# A nanobody against the helical face of a sigma-70 protein

A surface that mixes charged and oily side chains sets a binder an awkward problem: covering the oily ones also takes water away from the charges beside them. The site here was of that kind, a group of helices carrying arginine and lysine among leucine, valine and isoleucine. It belonged to the RNA polymerase subunit sigma-70 from Microbacteriaceae, and the sequence may represent only one domain of that protein.

Target sequence: MDESPSDAALWLEAVSGTESSFGVVYDRYRRHIFRKAYARVRNVHDAEDVVAMVFLEAWRKRSEVRFVDGSLRPWLLVVTVNVTLNRERTDRRYRRLLSKLPAGEHVPDASTAVHDMIEHQESAADIQVAMAKLSAAEQRIVELCLVEELPLAAAAAALDIPVGTVKSRLHRARKRLRVELGTTLTAREVPS

Starting nanobody: QVQLQESGGGLVQAGGSLRLSCAASGSIFSSLVMDWDRQAPGKQRELVATIYSSGITFYADSVKGRFTISRDNAKNTVYLQMNSLKPEDTAVYYCNAWRFDPSLRLLDYWGQGTQVTVSS

Backbone model:
């Protein structure tokens, strides 16, 4: 039943030179990362570039990996959020490599992810506008703790910061989001 | 499709206590962030207290030290224990449940409210 290799085992094999192990990690996470990217950029081509940049950044930072209970997921989510927040800078770093990648028209999982997201995207624009008004540190906390629902301890470990810092940033981010979203929330569900 | 029902409101003398309850229906209660809000006549709705799915709590400065939020996931219920009540606490108190889904959509549910009146 649990015959799949762990993230830690695959990562260590990939770093030691076994390229196929990196491909397995890529396949495990690429669809989820694509959905996160597409929610922000709303363009298939740009979202595919973000996925590529995430894995290029993860490889560049491979010696800084932080497994949480054997999982790469929390740390890879941190890389994803950082690439997304610093997209222009990251794009400049990888521009030549990105121009050589084929369009993802023959990648079945990407097409499926786009269809799913088109059906659910109407409220996402309001959330993204509100999130853009948070500091980068607060945006990371919202993405990890509220969107991805990582336990605070896992987010703290993945970010390499104290749990107390995660708690205080979450509090501030929630207060700010409440202000930015409050008119919409108040107007929709308050009994007259 | 979560439905929220507040209870426990009423009239109380200043310095008194009340315990509000918010019962939730639906299968996702344990994943929701739960807030208590209040709205006094002619004023904007104000966040009073939050309890996250992890159990972490936060309070508005005006109620810190006097109010306590707690949750019981087995009973799908969140509570607001209100001590040392002041006339300024007079308001309709609303229970709110929310979370983001993976597509960044806000799932947001509100109760009908329960009146709290603090007489001087």
């Amino acid at each position: 039943m649990d015959e799949s290799p762990s993230d830690a085992a695959l990562w260590l094999e990939a770093v030691s030179g076994t390229e196929s192990s990196f491909g397995v990690v890529y396949d495990r996470y690429r669809r989820h990362i694509f959905r996160k990217a597409y929610a922000r950029v709303r363009n298939v081509h740009d979202a595919e570039d973000v996925v590529a940049m995430v894995f290029l950044e993860a490889w560049r930072k491979r010696s800084e990996v932080r497994f949480v209970d054997g999982s790469l997921r929390p740390w890879l989510l941190v890389v994803t959020v950082n690439v997304t927040l610093n997209r222009e800078r990251t794009d400049r770093r990888y521009r030549r490599l990105l121009s050589k990648l084929p369009a993802g028209e023959h990648v079945p999982d990407a097409s499926t992810a786009v269809h799913d997201m088109i059906e659910h995207q109407e409220s996402a624009a309001d959330i993204q506008v509100a999130m853009a008004k948070l500091s980068a540190a607060e945006q990371r906390i919202v993405e990890l703790c509220l969107v991805e629902e990582l336990p605070l301890a896992a987010a703290a470990a993945a970010l390499d910061i104290p749990v107390g810092t995660v708690k205080s940033r979450l509090h501030r981010a929630r207060k700010r989001l409440r202000v930015e979203l409050g008119t919409t929330l108040t107007a929709r569900e308050v009994p007259s | 499709q979560v439905q929220l029902q507040e209870s426990g409101g009423g009239l109380v003398q200043a310095g008194g206590s009340l315990r509000l309850s918010c019962a939730a229906s639906g299968s996702i209660f344990s994943s929701l962030v739960m807030d208590w809000d209040r709205q006094a006549p002619g004023k904007q709705r104000e966040l009073v207290a939050t309890i996250y799915s992890s159990g972490i709590t936060f309070y508005a400065d005006s109620v810190k030290g006097r109010f306590t939020i707690s949750r019981d996931n087995a009973k799908n219920t969140v509570y607001l224990q209100m001590n040392s009540l002041k006339p300024e606490d007079t308001a309709v108190y609303y229970c709110n449940a929310w979370r983001f889904d993976p597509s960044l959509r806000l799932l947001d549910y509100w109760g009908q409210g329960t009146q709290v009146t603090v007489s001087s």

Every structure and every change in binding described here came from computation, and none was measured. Residues are numbered sequentially along each chain, without an antibody numbering scheme.

In the starting model, the binder's Asp35 and Asp37 formed salt bridges to target arginines, CDR2 lay against the region from Leu146 to Arg174, and CDR3 reached across Ile127 and Val147 toward Ala39. Each trial was built on the best design to that point, the working design, and compared with it.

## Trial 1: Position 103

The model suggested that methionine in place of Ser103 raised affinity for the target. The serine, in CDR3, had only grazed the target's Arg35, His120 and Ala124, whereas methionine lay against Ala39 and Met117. Its long, flexible, nonpolar side chain probably reached surface that serine could not. The binder's Pro102 also gained a backbone hydrogen bond to target Arg40, and Leu104 traded Val147 for Arg40. Met103 was carried forward.

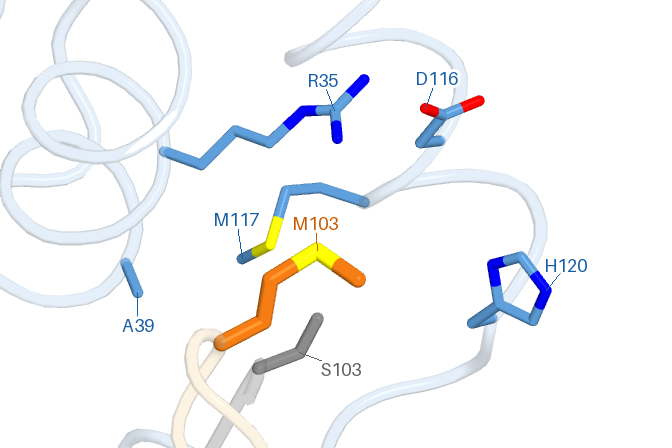
Methionine in place of Ser103 near target Arg35, Ala39, Met117 and His120, with the old side chain gray, the new one orange and target residues blue. Each close-up shows one of several predicted models, with close polar atoms joined by dashes; the description keeps to bonds found in a majority of the models.

## Trial 2: Position 101

With asparagine in place of Asp101, predicted binding got much worse. This CDR3 aspartate had merely brushed the target's Val147, yet the variant could not be placed reliably on the target. The contacts did not explain so large an effect. The charge may have helped hold the loop in shape, and Asp101 stayed.

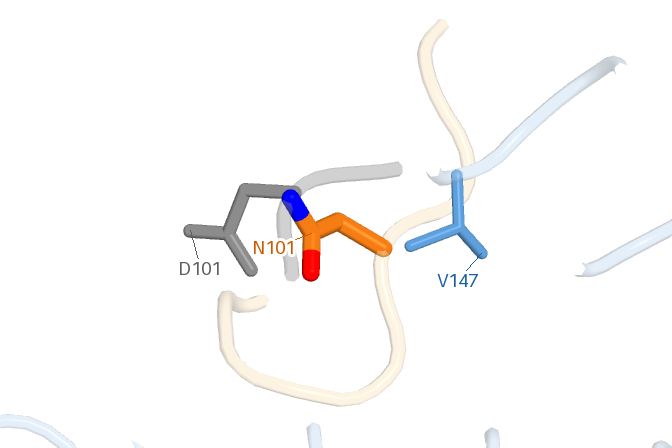
Asparagine in place of Asp101, with target Val147.

## Trial 3: Position 35

Tyrosine in place of Asp35 was assessed next, and the computed verdict was a heavy loss. The aspartate, in CDR1, had formed salt bridges with the target's Arg174 and Arg178, and no convincing complex emerged without it. Tyrosine removed the negative charge and added a bulky ring, either of which could have disrupted that pairing. The aspartate was retained.

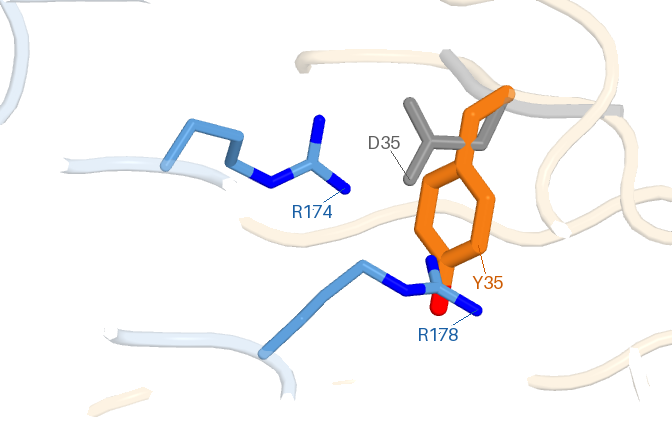
Tyrosine in place of Asp35 beside target Arg174 and Arg178, with the variant laid onto the earlier design's pose.

## Trial 4: Position 100

The variant with tyrosine in place of Phe100 was predicted to bind far more weakly than the working design. The CDR3 phenylalanine had sat among the target's Ile127, Val142, Leu146, Val147, Leu177 and Leu181; with tyrosine, the binding arrangement became uncertain. Such a nonpolar pocket probably offered the added hydroxyl neither room nor a hydrogen-bonding partner. The mutation was dropped.

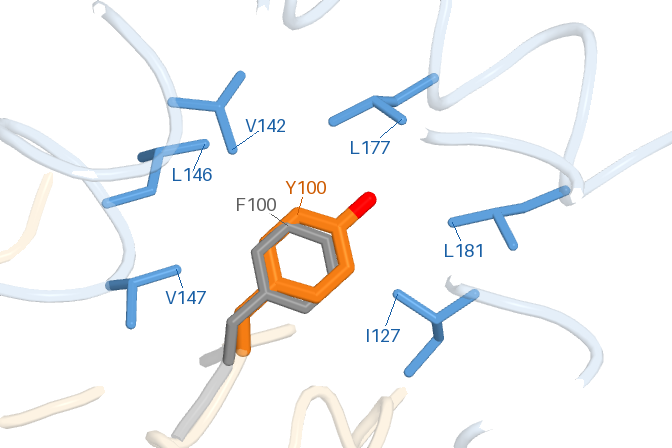
Tyrosine in place of Phe100 among target Ile127, Val142, Leu146, Val147, Leu177 and Leu181.

## Trial 5: Position 98

The model suggested that phenylalanine in place of Trp98 lowered affinity. Tryptophan, in CDR3, had rested on both Leu146 and Arg174 of the target, while the smaller ring kept only Arg174. The binder's Pro102 also lost its hydrogen bond to Arg40, although Leu104 and Leu107 picked up contacts. The broader indole seemed better able to span this stretch, and it remained.

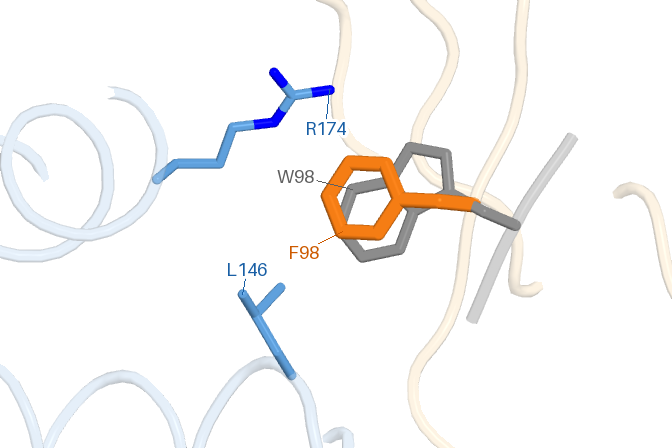
Phenylalanine in place of Trp98, with target Leu146 and Arg174.

## Trial 6: Positions 99, 104 and 105

When it came to asparagine in place of Arg99, isoleucine in place of Leu104 and tyrosine in place of Arg105, predicted binding fell sharply. In the working design, these CDR3 residues had respectively formed a salt bridge with target Glu149, leaned on Arg40 and Ile127, and met His120. The variant found no dependable placement. Lost charge or altered loop shape could have been responsible, but no single mutation could be blamed, and none was kept.

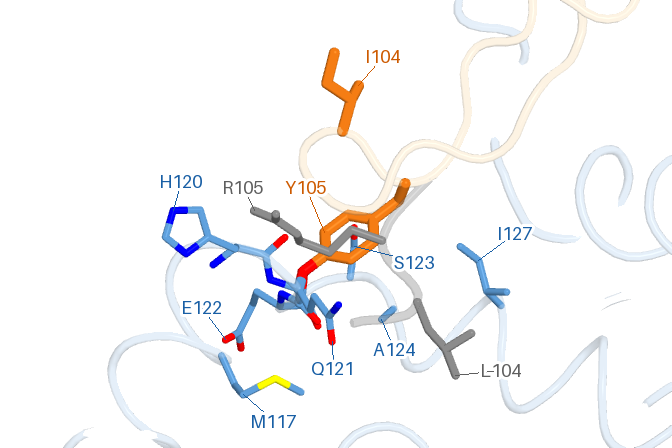
Tyrosine in place of Arg105 and isoleucine in place of Leu104, near target Met117, His120, Ala124 and Ile127.

## Trial 7: Positions 31, 56 and 103

Asparagine in place of Ser31, arginine in place of Ile56 and serine in place of Met103 were evaluated together, and the computed verdict was a large loss. Ser31, in CDR1, had hardly reached target Glu149; Ile56, in CDR2, had covered Leu152; and Met103 had met Ala39 and Met117. The variant's position on the target was unresolved. Serine undid the first trial's mutation, and arginine brought positive charge near the target's Lys167, but their shares could not be separated. The working design stood.

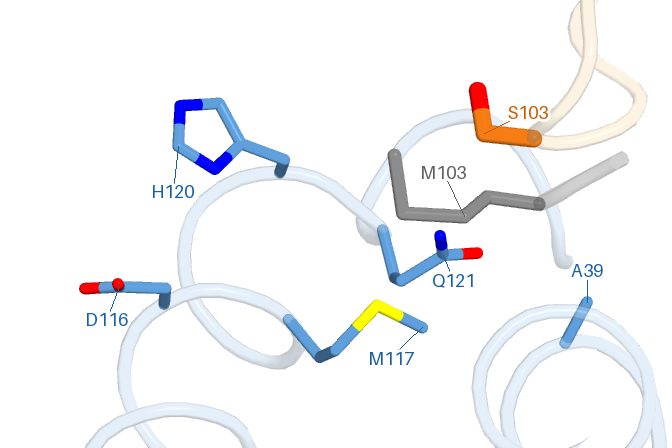
Serine in place of Met103, near target Ala39, Met117 and His120.

## Trial 8: Position 100

Set against the working design, the variant with leucine in place of Phe100 was predicted to bind better. Leucine kept the target's Ile127 and Val147 but gave up Val142, Leu146, Leu177 and Leu181. The binder shifted, bringing its Pro102 against Val147 and Glu148 and its Met103 against Arg35. A smaller side chain, still wholly nonpolar, apparently let the rest of the loop settle more favorably. Leu100 joined the working design.

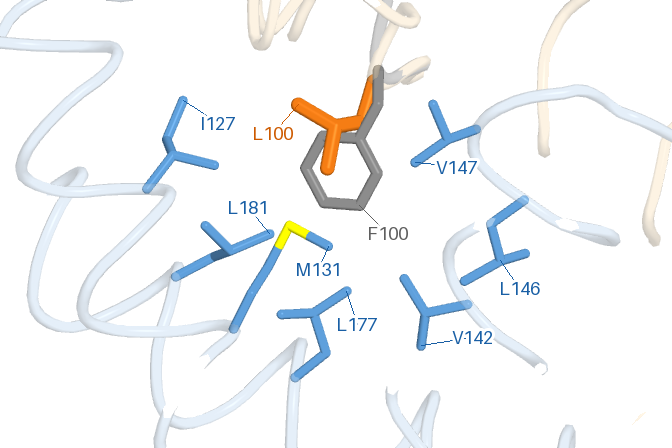
Leucine in place of Phe100, with target Ile127, Val147 and the surrounding pocket residues.

## Trial 9: Positions 31, 52 and 100

The model suggested that asparagine in place of Ser31, phenylalanine in place of Tyr52 and phenylalanine in place of Leu100 together left affinity far lower. Residue 31 still skimmed target Glu149, and residue 52, in CDR2, still covered Leu146, Leu170 and Arg174. Phe100 recovered most of its former pocket contacts, but the binder's Pro102 lost Val147, Glu148 and its hydrogen bond to Arg40. This fitted the idea that the ring displaced the loop, though the other mutations may have contributed. All were discarded.

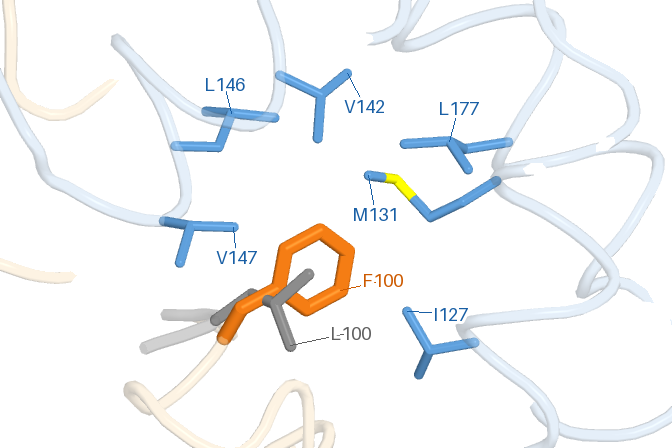
Phenylalanine in place of Leu100, with target Ile127, Val142, Leu146, Val147 and Leu177.

## Trial 10: Position 106

With serine in place of Leu106, predicted binding stayed about where it was. This CDR3 position kept the target's Ile127 and lost Leu185, while the binder's Pro102 drew away from His32, Val147 and Glu148. Elsewhere, new hydrogen bonds ran from binder Tyr52 to target His171 and from binder Asn96 to target Arg174. Gains and losses may have cancelled, and Leu106 stayed.

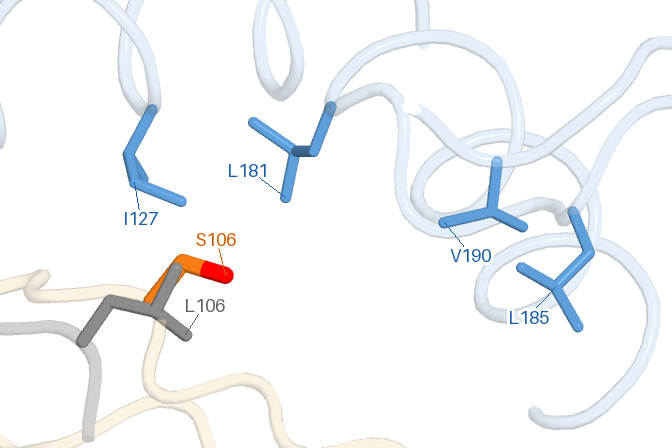
Serine in place of Leu106, near target Ile127, Leu181 and Leu185.

## Trial 11: Position 107

For tyrosine in place of Leu107, the computed verdict was a gain. Neither side chain at this CDR3 position made a lasting contact with the target. The differences lay elsewhere: the binder's Val33 met Arg174, Thr50 met His171, and Tyr52 hydrogen-bonded to that histidine. Any benefit was presumably indirect, perhaps through the way the ring supported the loop. Tyr107 was carried forward.

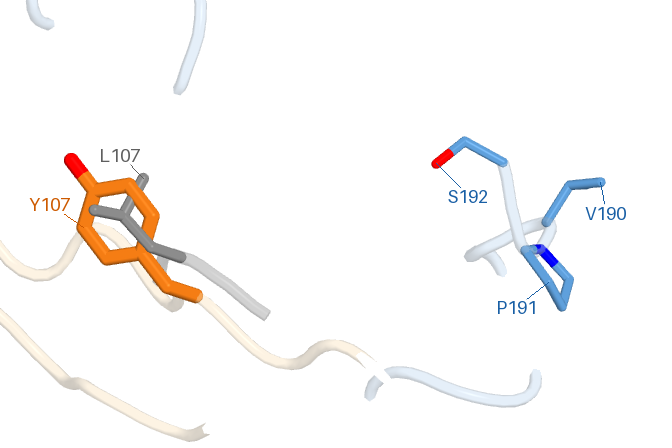
Tyrosine in place of Leu107, with target Val190, Pro191 and Ser192.

## Trial 12: Positions 102, 103 and 104

The variant with serine in place of Pro102, serine in place of Met103 and glycine in place of Leu104 was predicted to bind much worse. The original CDR3 segment had covered the target's His32, Arg35, Ala39, Arg40, Met117, Ala124, Ile127, Val147 and Glu148. Its replacement offered a backbone hydrogen bond from Ser102 to Val147 and otherwise only glancing contact. Lost nonpolar surface and a floppier backbone were plausible causes, though the mutations could not be judged separately. The segment was left as it had been.

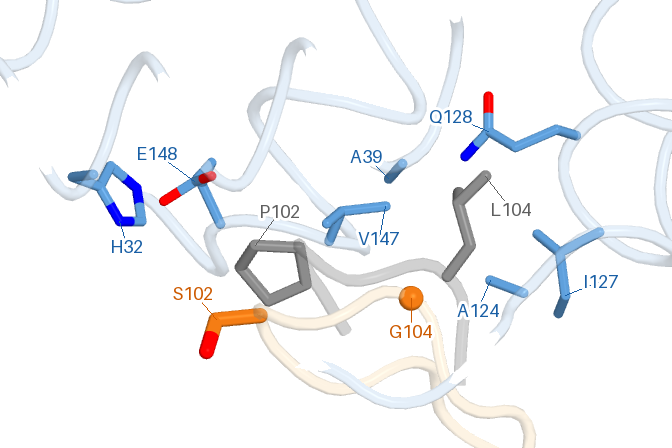
Serine in place of Pro102 and glycine in place of Leu104, near target His32, Ala39, Ile127, Val147 and Glu148.

## Trial 13: Position 99

The model suggested that leucine in place of Arg99 left affinity essentially unchanged. Arginine had formed a salt bridge with the target's Glu149, which leucine scarcely reached. That ion pair evidently contributed little net benefit, as often happens when water competes for both charges. With nothing gained, Arg99 remained.

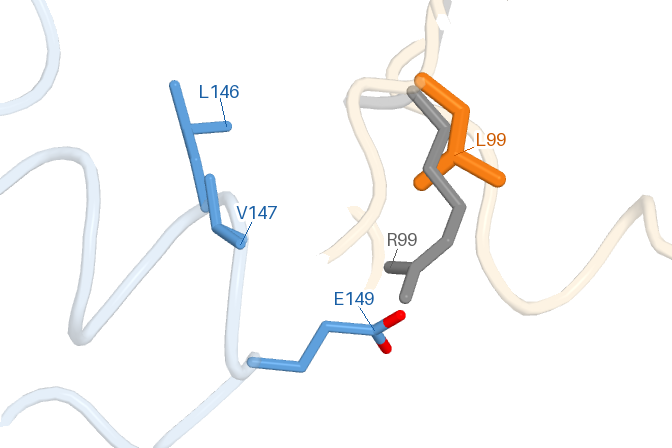
Leucine in place of Arg99, with target Leu146, Val147 and Glu149.

## Trial 14: Position 100

When it came to threonine in place of Leu100, predicted binding dropped steeply. Threonine held on to the target's Val147 but lost Ile127. The binder's Trp98 also came off Leu146, and Tyr52 lost its hydrogen bond to His171. Threonine was probably too short and too polar here; like tyrosine, it brought a hydroxyl to an oily pocket. Leucine was retained.

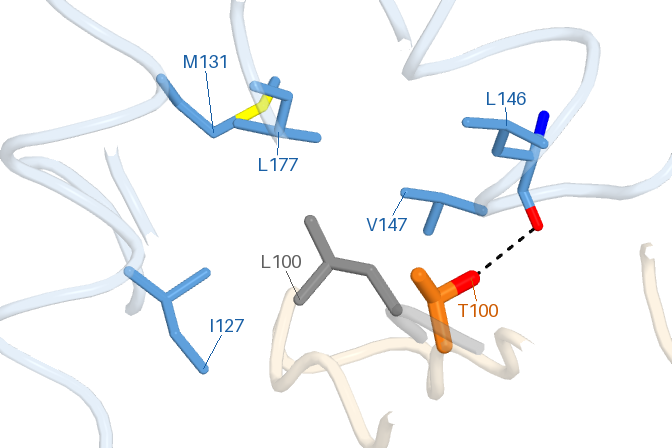
Threonine in place of Leu100, with target Ile127, Leu146, Val147 and Leu177.

## Trial 15: Positions 31, 56 and 105

Proline in place of Ser31, leucine in place of Ile56 and asparagine in place of Arg105 were assessed together, and the computed verdict was a gain. Pro31 gave up serine's faint contact with target Glu149, Leu56 covered Leu152 and Lys167 as isoleucine had, and Asn105 remained at the fringe of His120. The binder's Leu32 newly met Leu146 and Glu149, while Thr50 and Tyr52 let go of His171 and Tyr52 also left Arg174. Proline may have set CDR1 in a helpful shape, but no mutation was tested alone. All were carried forward.

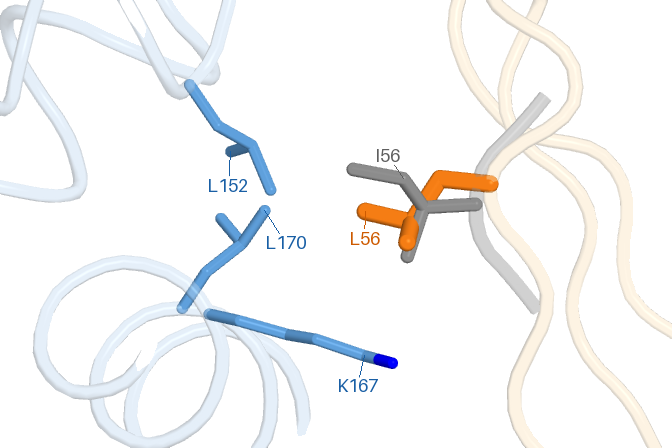
Leucine in place of Ile56, with target Leu152, Lys167 and Leu170.

## Trial 16: Position 107

Compared with the working design, the variant with phenylalanine in place of Tyr107 was predicted to bind about equally well. Neither ring made sustained contact with the target. The hydroxyl therefore seemed dispensable, and whatever tyrosine had contributed probably came from its ring. Tyr107 stayed.

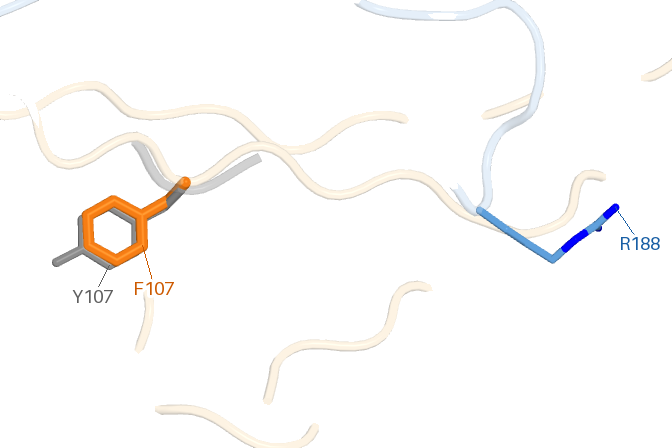
Phenylalanine in place of Tyr107, with target Arg188.

## The final design and what the target asked of it

The best design overall came from trial 15 and differed from the start at Pro31, Leu56, Leu100, Met103, Asn105 and Tyr107. It was predicted to bind far better than the starting nanobody, with a confidently modelled interface.

Final nanobody: QVQLQESGGGLVQAGGSLRLSCAASGSIFSPLVMDWDRQAPGKQRELVATIYSSGLTFYADSVKGRFTISRDNAKNTVYLQMNSLKPEDTAVYYCNAWRLDPMLNLYDYWGQGTQVTVSS

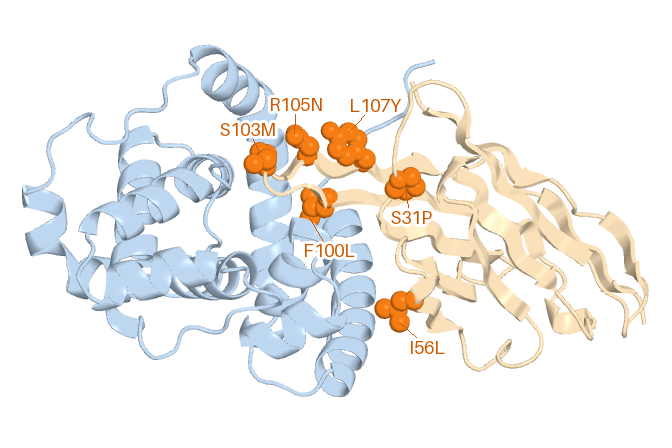
The whole final complex, with the target pale blue, the binder pale orange and side chains that differ from the start as orange spheres.

The predictions favored an acidic anchor beside a well-fitted nonpolar surface. The binder's Asp35 paired with target Arg174 and Arg178, supported by Asp37, which was never varied. Trp98 supplied a broad ring over Leu146 and Arg174. Position 100 did best with a medium-sized nonpolar side chain against Ile127 and Val147, leucine outperforming phenylalanine despite touching less. Pro102, Met103 and Leu104 extended the interface toward Arg35, Ala39 and Arg40, though only methionine was tested on its own. In CDR2, Tyr52 and Leu56 covered target leucines, but their individual importance was unresolved.

Away from the main contacts, the predictions favored aspartate at binder position 101 and an aromatic ring at 107, while tolerating leucine at 99 or serine at 106. They argued against tyrosine at 35, a smaller ring at 98, a hydroxyl-bearing side chain at 100, and stripping positions 102 to 104 down to small, flexible residues.